# Designing a minibinder against a LON peptidase substrate-binding domain

The target is a LON peptidase substrate-binding domain-containing protein from Nitrobacteraceae.

Target sequence: MPINAEYRGPGDLPEVIPVFPLPGALLLPRGQMPLNIFEPRYLSLVDDSLRDGHRLIGMIQPDFSHSRDEAKPALFRVGCVGRITQLAEAGDGRYILELTGISRFKVIEELTVLTAYRQCKVDYFPYLDDFTARK

Starting minibinder: SGEVKIKAKVLPDPSVTMKVEYKDDKGKEHVEYLNSMQIVILAQKLLKSKDKGAKKALPAILKMNNLILENYKIGGTFTLTVPQ

Predicted complex (target, then binder):
């Protein structure tokens, strides 16, 4: 598990997180997910997270069945926040990274933001068991 | 008959591994130990969109992934119903 971070409860996670809507991607607590980041908006997400964020990305699926705008689809209500636990810069400006799942969240609201990537206020309290240590 | 159910138990091991039990469309019982990605792959294989149903498969896959996420509980058991 991450050697330089420990998450014991919702108080160790920010209430507002950037989200990465990715169809078919499923991150679970303690699970690992490789990502190849090449889109400018998501490169900015990673840069911002490393510079003055928490190294956290909220993984969530878009819900196309209830979306009116394919460019900004609706989101499912439940996602999982992951910590960036490995990161490599490719020579062409891409990032190759690994997320490690920490806790599921429910979306409280999506914020109106100036960043190209979306941000949500989230609630971790429905999933307190995700913080339970084993051994 | 007609619905495929995947029963999964989340093991306490820090790797996200689940004991998965299901019965295929021929009635044969299976027990496998799968991580989250492997359960998604299994569910997609059991979903089996027909040639003309492939365009509708994505919403079903996304809904099924969301059900896994909503019902996941470390140390617990959950059941998924795979649309046919």
């Amino acid at each position: 598990m991450p050697i330089n971070a420990e998450y014991r409860g919702p108080g160790d996670l920010p209430e507002v997180i950037p989200v990465f809507p990715l169809p078919g991607a499923l991150l679970l607590p303690r699970g690992q997910m490789p990502l190849n980041i090449f889109e400018p908006r998501y490169l900015s997400l990673v840069d911002d997270s490393l510079r003055d964020g928490h190294r956290l990305i909220g993984m969530i699926q878009p819900d196309f069945s209830h979306s009116r705008d394919e460019a900004k689809p609706a989101l499912f209500r439940v996602g999982c926040v992951g910590r960036i636990t490995q990161l490599a810069e490719a020579g062409d400006g891409r990032y190759i990274l690994e997320l490690t799942g920490i806790s599921r969240f429910k979306v409280i609201e999506e914020l109106t933001v100036l960043t190209a990537y979306r941000q949500c206020k989230v609630d971790y309290f429905p999933y307190l068991d995700d913080f339970t240590a084993r051994k | 008959s007609g619905e495929v159910k995947i029963k999964a138990k989340v093991l306490p091991d820090p790797s996200v591994t689940m004991k998965v039990e299901y019965k295929d469309d021929k009635g044969k019982e299976h027990v496998e130990y799968l991580n989250s990605m492997q359960i998604v792959i299994l569910a997609q294989k059991l979903l089996k969109s027909k040639d003309k149903g492939a365009k509708k498969a994505l919403p079903a896959i996304l809904k099924m992934n969301n059900l896994i996420l909503e019902n996941y509980k470390i140390g617990g058991t959950f059941t998924l119903t795979v649309p046919q």

All structures and changes in binding described here are computed predictions, not measurements.

## 1. N65K + L69R

With N65K + L69R, the design is expected to be a much weaker binder, and the starting sequence remains the working design. Both positions lie in the binder's second helix. N65 hydrogen-bonds to target Q61, while L69 rests against target L26, V78, G79 and R104. The variant cannot be placed reliably. Positive charge may suit this largely nonpolar patch poorly, especially beside R104, though either edit could be responsible.

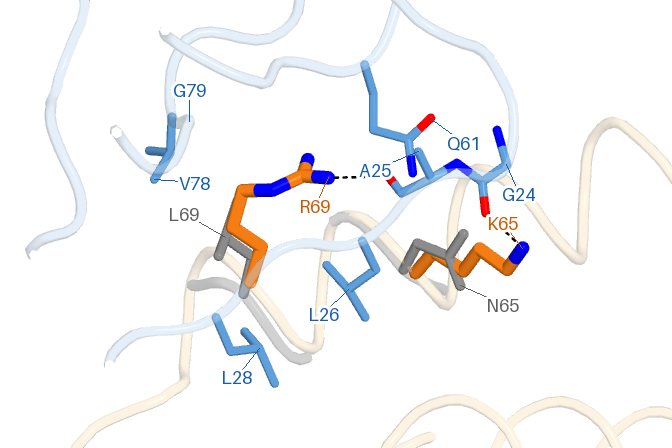
N65K + L69R near target L26, Q61 and V78, with old side chains gray, new ones orange and target residues blue. Dashes in these pictures mark polar contacts in a single prediction; the text counts only contacts that most of the models share.

## 2. K73I

K73I comes out behind in the prediction and is dropped. K73, in the loop after the binder's second helix, only grazes target D129, yet with isoleucine the binding mode becomes uncertain. So faint a contact does not readily explain the loss.

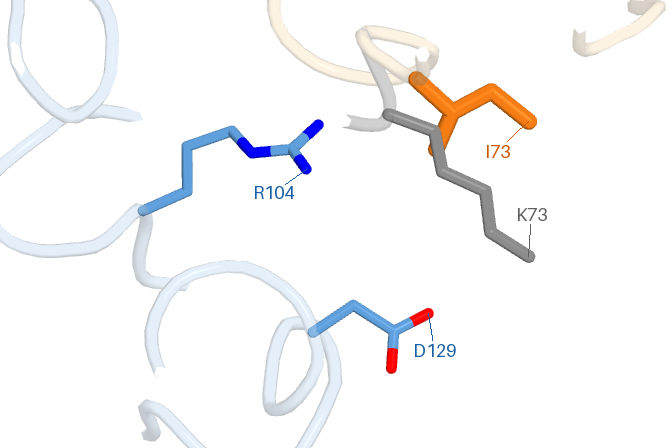
K73I with target R104 and D129.

## 3. L58F

L58F leaves predicted binding about the same. In the binder's second helix, leucine touches target F64, and phenylalanine reaches target P23 as well. The site appears to have room for an aromatic ring without rewarding it, and leucine stays.

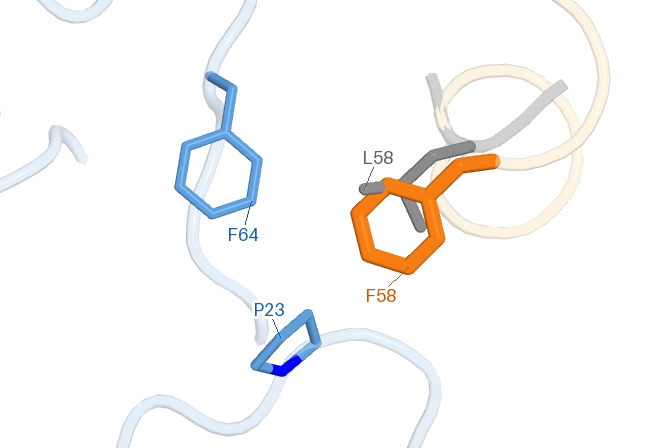
L58F with target P23 and F64.

## 4. L69E + Y72R

L69E + Y72R is predicted to diminish binding sharply and is discarded. Binder Y72, just past the second helix, lies against target L28, P29 and R104, and both it and L69 hydrogen-bond to R104 through their backbones. No dependable arrangement emerges for the variant. Charging both side chains probably sacrifices hydrophobic contact that a nearby arginine on the target cannot make up for.

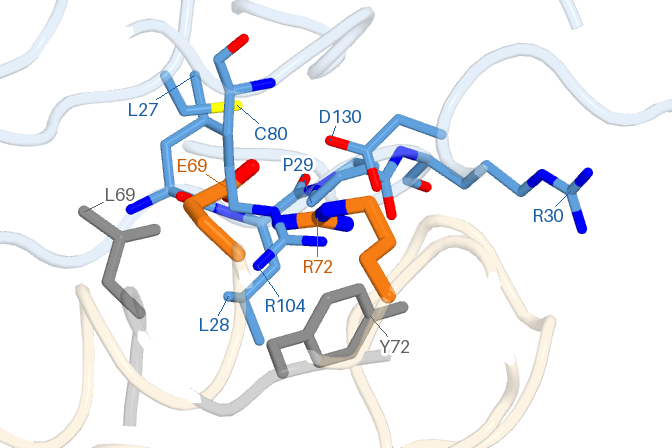
L69E + Y72R, laid onto the earlier design's pose, with target L28, P29, C80 and R104.

## 5. L69M

The L69M variant is expected to bind about as well as the working design, which keeps leucine. Methionine preserves the contacts with target L26, V78, G79 and R104, including the backbone hydrogen bond, and adds L28 and C80. Nonpolar character seems to matter more here than exact shape.

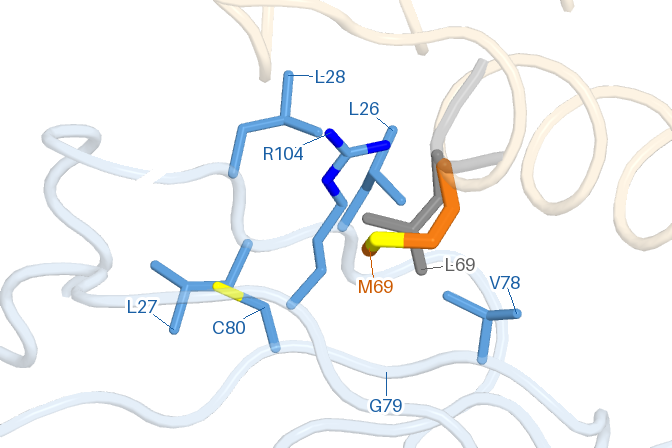
L69M with target L26, L28, V78, C80 and R104.

## 6. K73H

K73H comes out level in the prediction and is not adopted. Histidine in this binder loop gives up the faint contact with target D129 and forms no lasting replacement. Lysine's charge therefore seems dispensable, and the setback in step 2 may reflect isoleucine's branched, hydrophobic side chain.

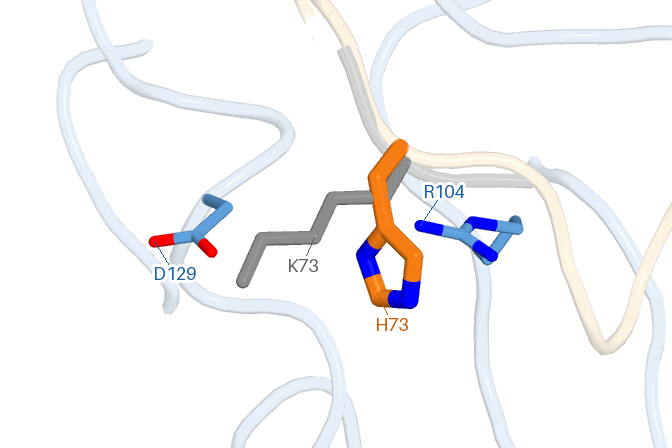
K73H with target R104 and D129.

## 7. L62V + L69E

L62V + L69E falls far behind in the prediction and is set aside. Binder L62, in the second helix, contacts target P23, Q61, F64 and F76, which a shorter valine might struggle to span. The variant's placement is unresolved. Every variant with a charge at binder position 69 has now fared badly, although each carries a second edit that could share the blame.

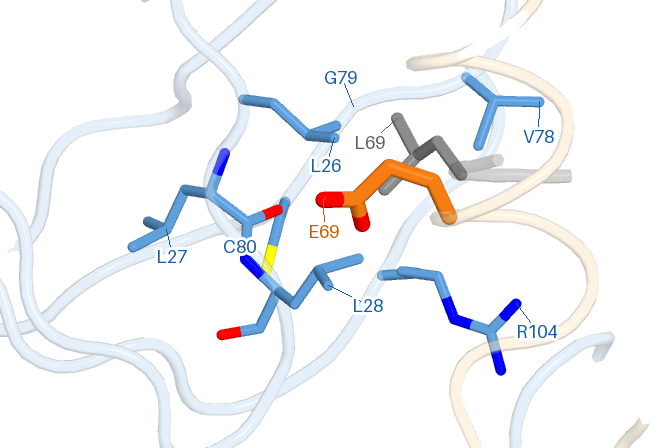
L69E, laid onto the earlier design's pose, with target L26, V78, G79 and R104.

## 8. I68K + K73W

A much weaker binder is expected from I68K + K73W, so the working design stands. I68, in the binder's second helix, covers target L26, while K73 only skims target D129. The new contacts cannot be assigned with confidence. Lysine may be a poor partner for leucine, and tryptophan may disturb the loop as isoleucine perhaps does, but the effects cannot be separated.

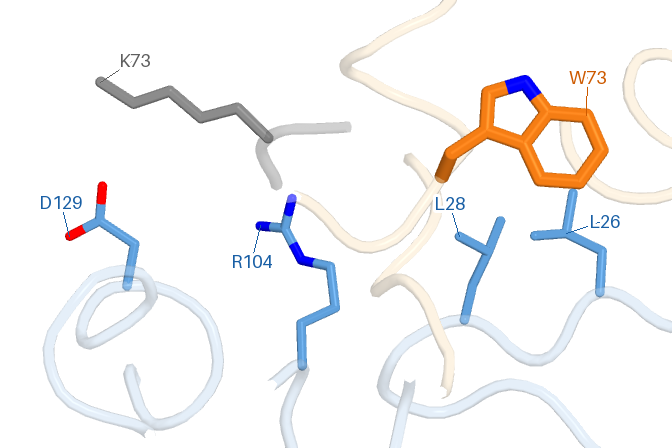
K73W, laid onto the earlier design's pose, with target L26, L28, R104 and D129.

## 9. P14S + N65L

P14S + N65L is predicted to boost binding greatly and becomes the working design. Binder position 65 trades its hydrogen bond with target Q61 for nonpolar contact with G24 and L26. In the binder's second strand, P14 only brushes target R30, whereas serine lightly follows the stretch from L28 to G31. Elsewhere, binder L47 gains target P23 and I74 gains P29, while V16 loses G31, L58 loses F64 and L62 loses F76.

Leucine plausibly suits the hydrophobic target loop better, and removing proline may free the strand's backbone. Neither edit is tested alone, so they share the credit.

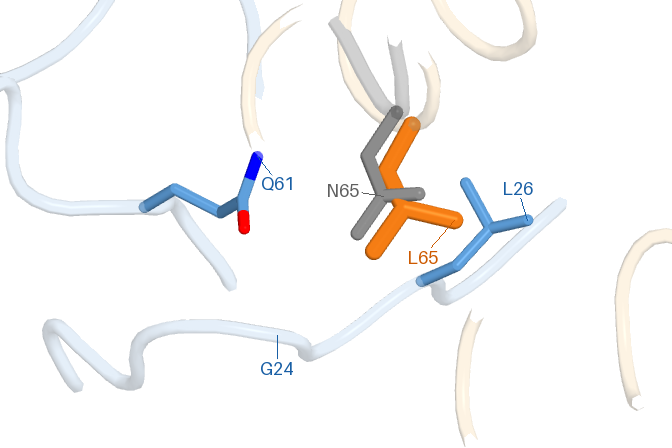
N65L with target G24, L26 and Q61.

## 10. P12E

Predicted binding is essentially unchanged by P12E, which is not retained. Neither proline nor glutamate in this binder loop holds a contact with the target. A hydrogen bond appears between binder Q44 and the backbone of target P23, without evident benefit.

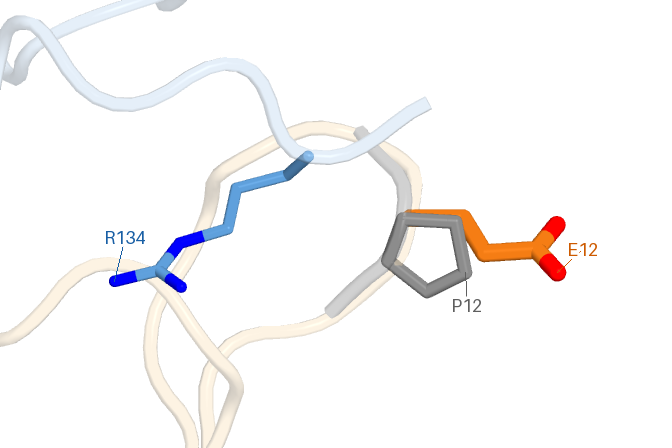
P12E with target R134.

## 11. V16S + L65G

V16S + L65G comes out far behind in the prediction and is rejected. Valine and serine in the binder's second strand both just reach target L28. Glycine, however, replaces L65's snug fit against target G24 and L26 with glancing contacts to L26 and Q61. New contacts from binder M37, I39 and V40 do not compensate. The missing leucine is the likelier cause, particularly as glycine also tends to destabilize helices, but V16S may contribute.

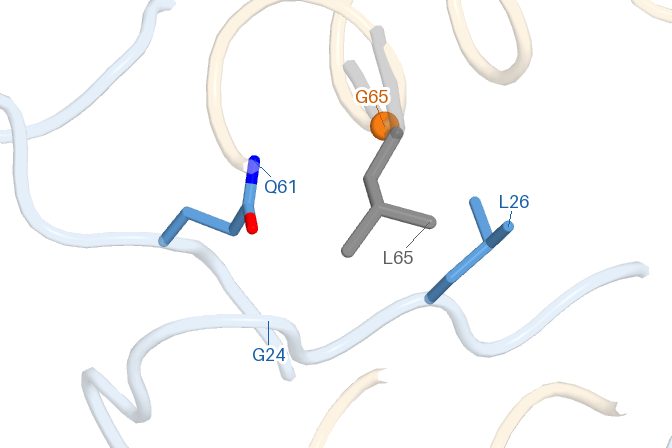
L65G with target G24, L26 and Q61.

## 12. S14A

S14A makes no appreciable difference to predicted binding, and serine stays. Alanine at this binder strand position skims target L28 through G31 just as serine does. The hydroxyl group apparently adds little in this working design.

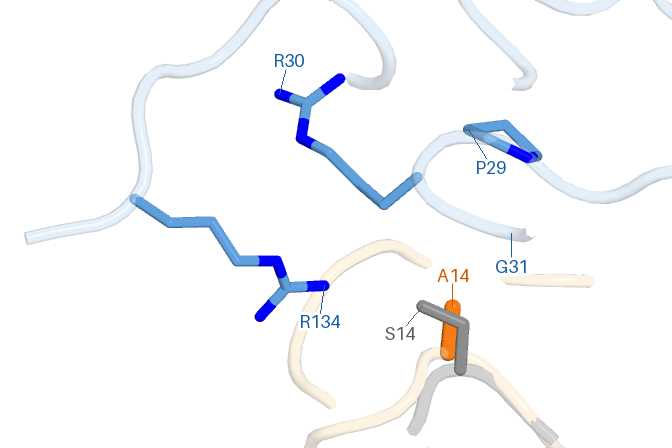
S14A with target P29, R30 and G31.

## 13. A43Y

With A43Y, the design is expected to be neither a stronger nor a weaker binder, so alanine is kept. A43, in the binder's first helix, just touches target G24. Tyrosine settles against both P23 and G24, but binder L47 loses P23, suggesting that one contact simply replaces another.

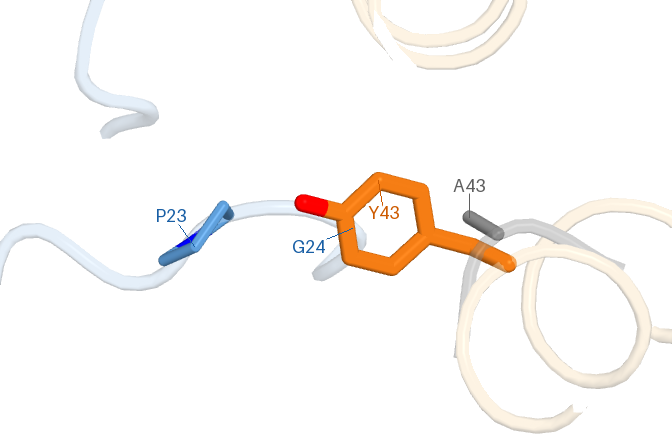
A43Y with target P23 and G24.

## 14. P12E + S14N

P12E + S14N ties with the working design in the prediction and is not carried forward. Binder position 12 again stays clear of the target. Asparagine exchanges serine's light contacts for a firmer one with target G31, and binder I68 meets target L26. Position 14 seems to tolerate several small side chains.

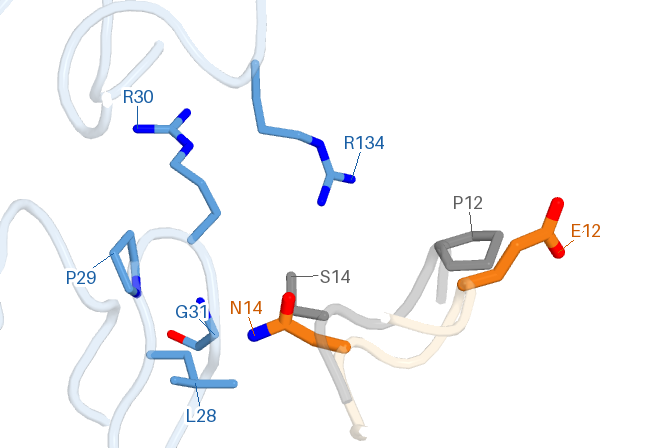
P12E + S14N with target P29, R30, G31 and R134.

## 15. L62T

L62T is expected to give a much stronger binder and becomes the working design. Leucine at this position in the binder's second helix touches target P23 and makes a backbone hydrogen bond to Q61. Threonine keeps P23, adds target P62 and F64, and hydrogen-bonds to the backbone of P62. Its methyl group and hydroxyl plausibly suit a loop that offers both nonpolar rings and exposed backbone.

The binder's first helix also engages differently, with I39 meeting target G24 and V40 meeting L22 and G24. The predicted gain comes despite binder L47 losing P23, I74 losing P29 and Y72 losing its hydrogen bond to R104.

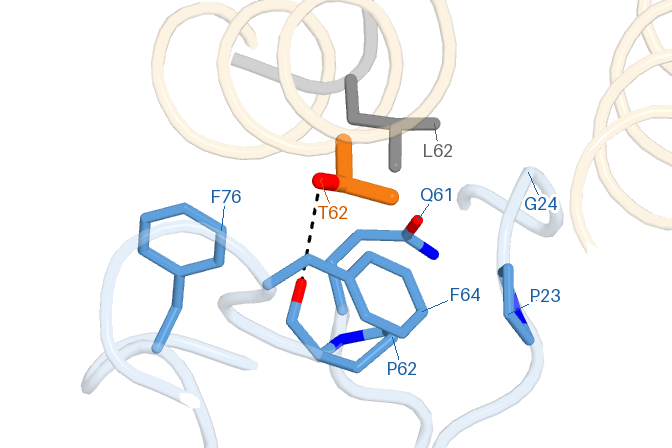
L62T with target P23, Q61, P62 and F64.

## 16. L47K + I74M

L47K + I74M neither boosts nor diminishes predicted binding appreciably, and is left out. In the binder's first helix, L47 leans on target F64, whereas lysine only grazes P23. In the loop after the second helix, I74 touches target R134, whereas methionine finds no stable partner. Both contacts appear to be peripheral.

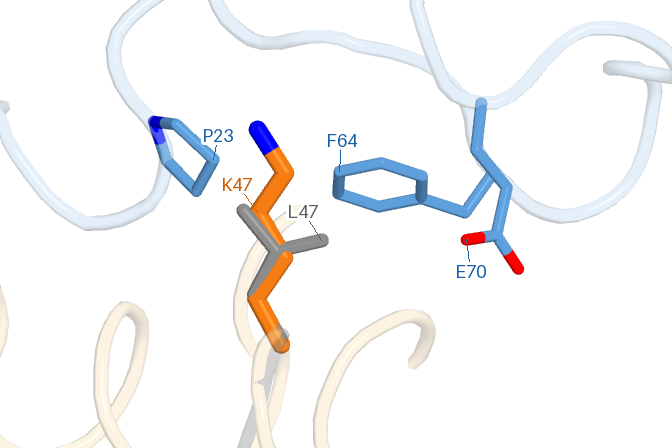
L47K with target P23, F64 and E70.

## 17. S14A + I39L

S14A + I39L is predicted to diminish binding substantially and is discarded. Binder S14 now hydrogen-bonds to the backbone of target P29, while alanine only brushes L28 and G31. In the first helix, I39 contacts target G24, but leucine does not, and neighboring V40 loses target L22, G24 and A25. Added contacts from binder L47 and T62 do not offset this.

The neutral result in step 12 points toward I39L loosening the helix's hold. However, serine had no such hydrogen bond in that step, so S14A cannot be excluded.

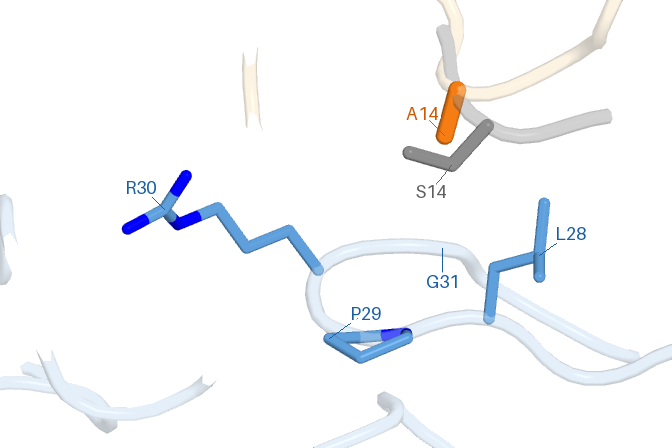
S14A with target L28, P29 and G31.

## 18. S14D + P59N

The prediction puts S14D + P59N on a par with the working design, which is retained. Aspartate swaps the hydrogen bond to target P29 for a salt bridge with target R134. In the binder's second helix, P59 and its replacement both only skim target F64 and S65. Binder K55 loses its salt bridge with target E70, so the polar gains and losses may cancel.

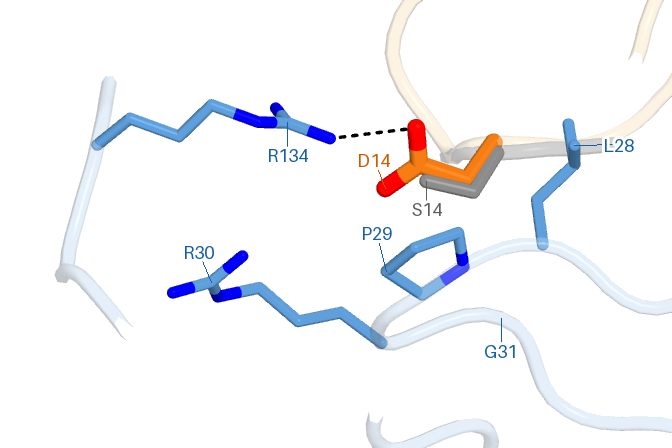
S14D with target P29, R30 and R134.

## 19. V40L + L58D

V40L + L58D is expected to make a far weaker binder and is rejected. Binder V40 fits against target L22, G24 and A25, but the longer leucine only grazes G24. Aspartate abandons L58's contact with target F64. The binder shifts: I39 moves from target G24 to L26, A43 and Q44 lose P23, and V16 and M18 meet R30 and L28, respectively. Crowding at position 40, charge at position 58, or both could drive this displacement.

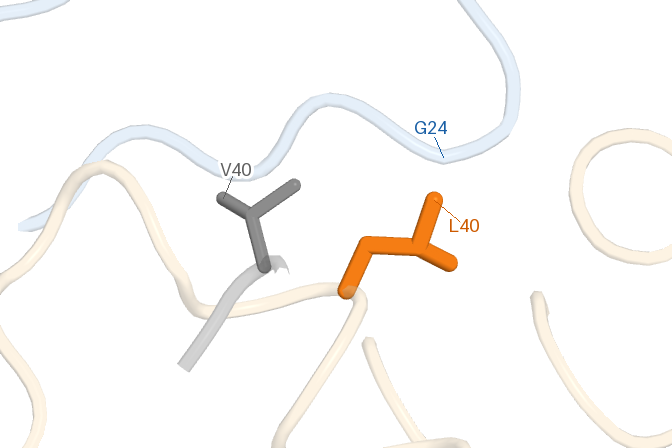
V40L with target G24, the old binder laid onto the new pose.

## What the predictions favor

The best design carries P14S + N65L + L62T. It comes out far ahead of the start in the prediction, with a confidently modelled interface.

Final sequence: SGEVKIKAKVLPDSSVTMKVEYKDDKGKEHVEYLNSMQIVILAQKLLKSKDKGAKKALPAITKMLNLILENYKIGGTFTLTVPQ

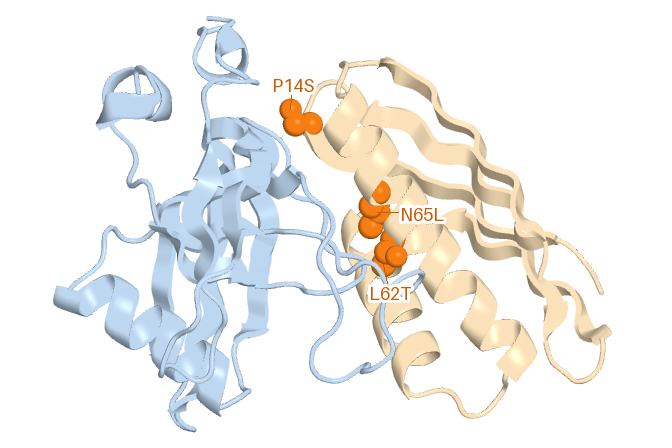
The final complex, with the target pale blue, the binder pale orange and side chains that differ from the start as orange spheres.

The predictions favor a largely nonpolar surface around the target's L22–P29 loop. On the binder's second helix, this means leucine at 65 against target G24 and L26, and leucine or methionine at 69 against L26, V78 and R104. Binder I68 and Y72 extend this cover over target L26, L28 and P29. The clearest single preference is threonine at binder position 62, which combines contact with target P23 and F64 with a hydrogen bond to the backbone of P62.

On the first helix, the branched I39 and V40 fit closely around target G24 and are best preserved. Binder position 58 accepts leucine or phenylalanine against target F64. Position 14 tolerates several small or polar residues, and positions 12, 43, 47, 59 and 74 appear permissive for the replacements tried.

Isoleucine at binder position 73 is disfavored on its own. Evidence from paired edits also argues against charge at 58, 68, 69 or 72, glycine at 65, leucine at 39 or 40, and tryptophan at 73. Extra contacts from larger side chains, as with L58F, L69M and A43Y, bring no predicted advantage by themselves.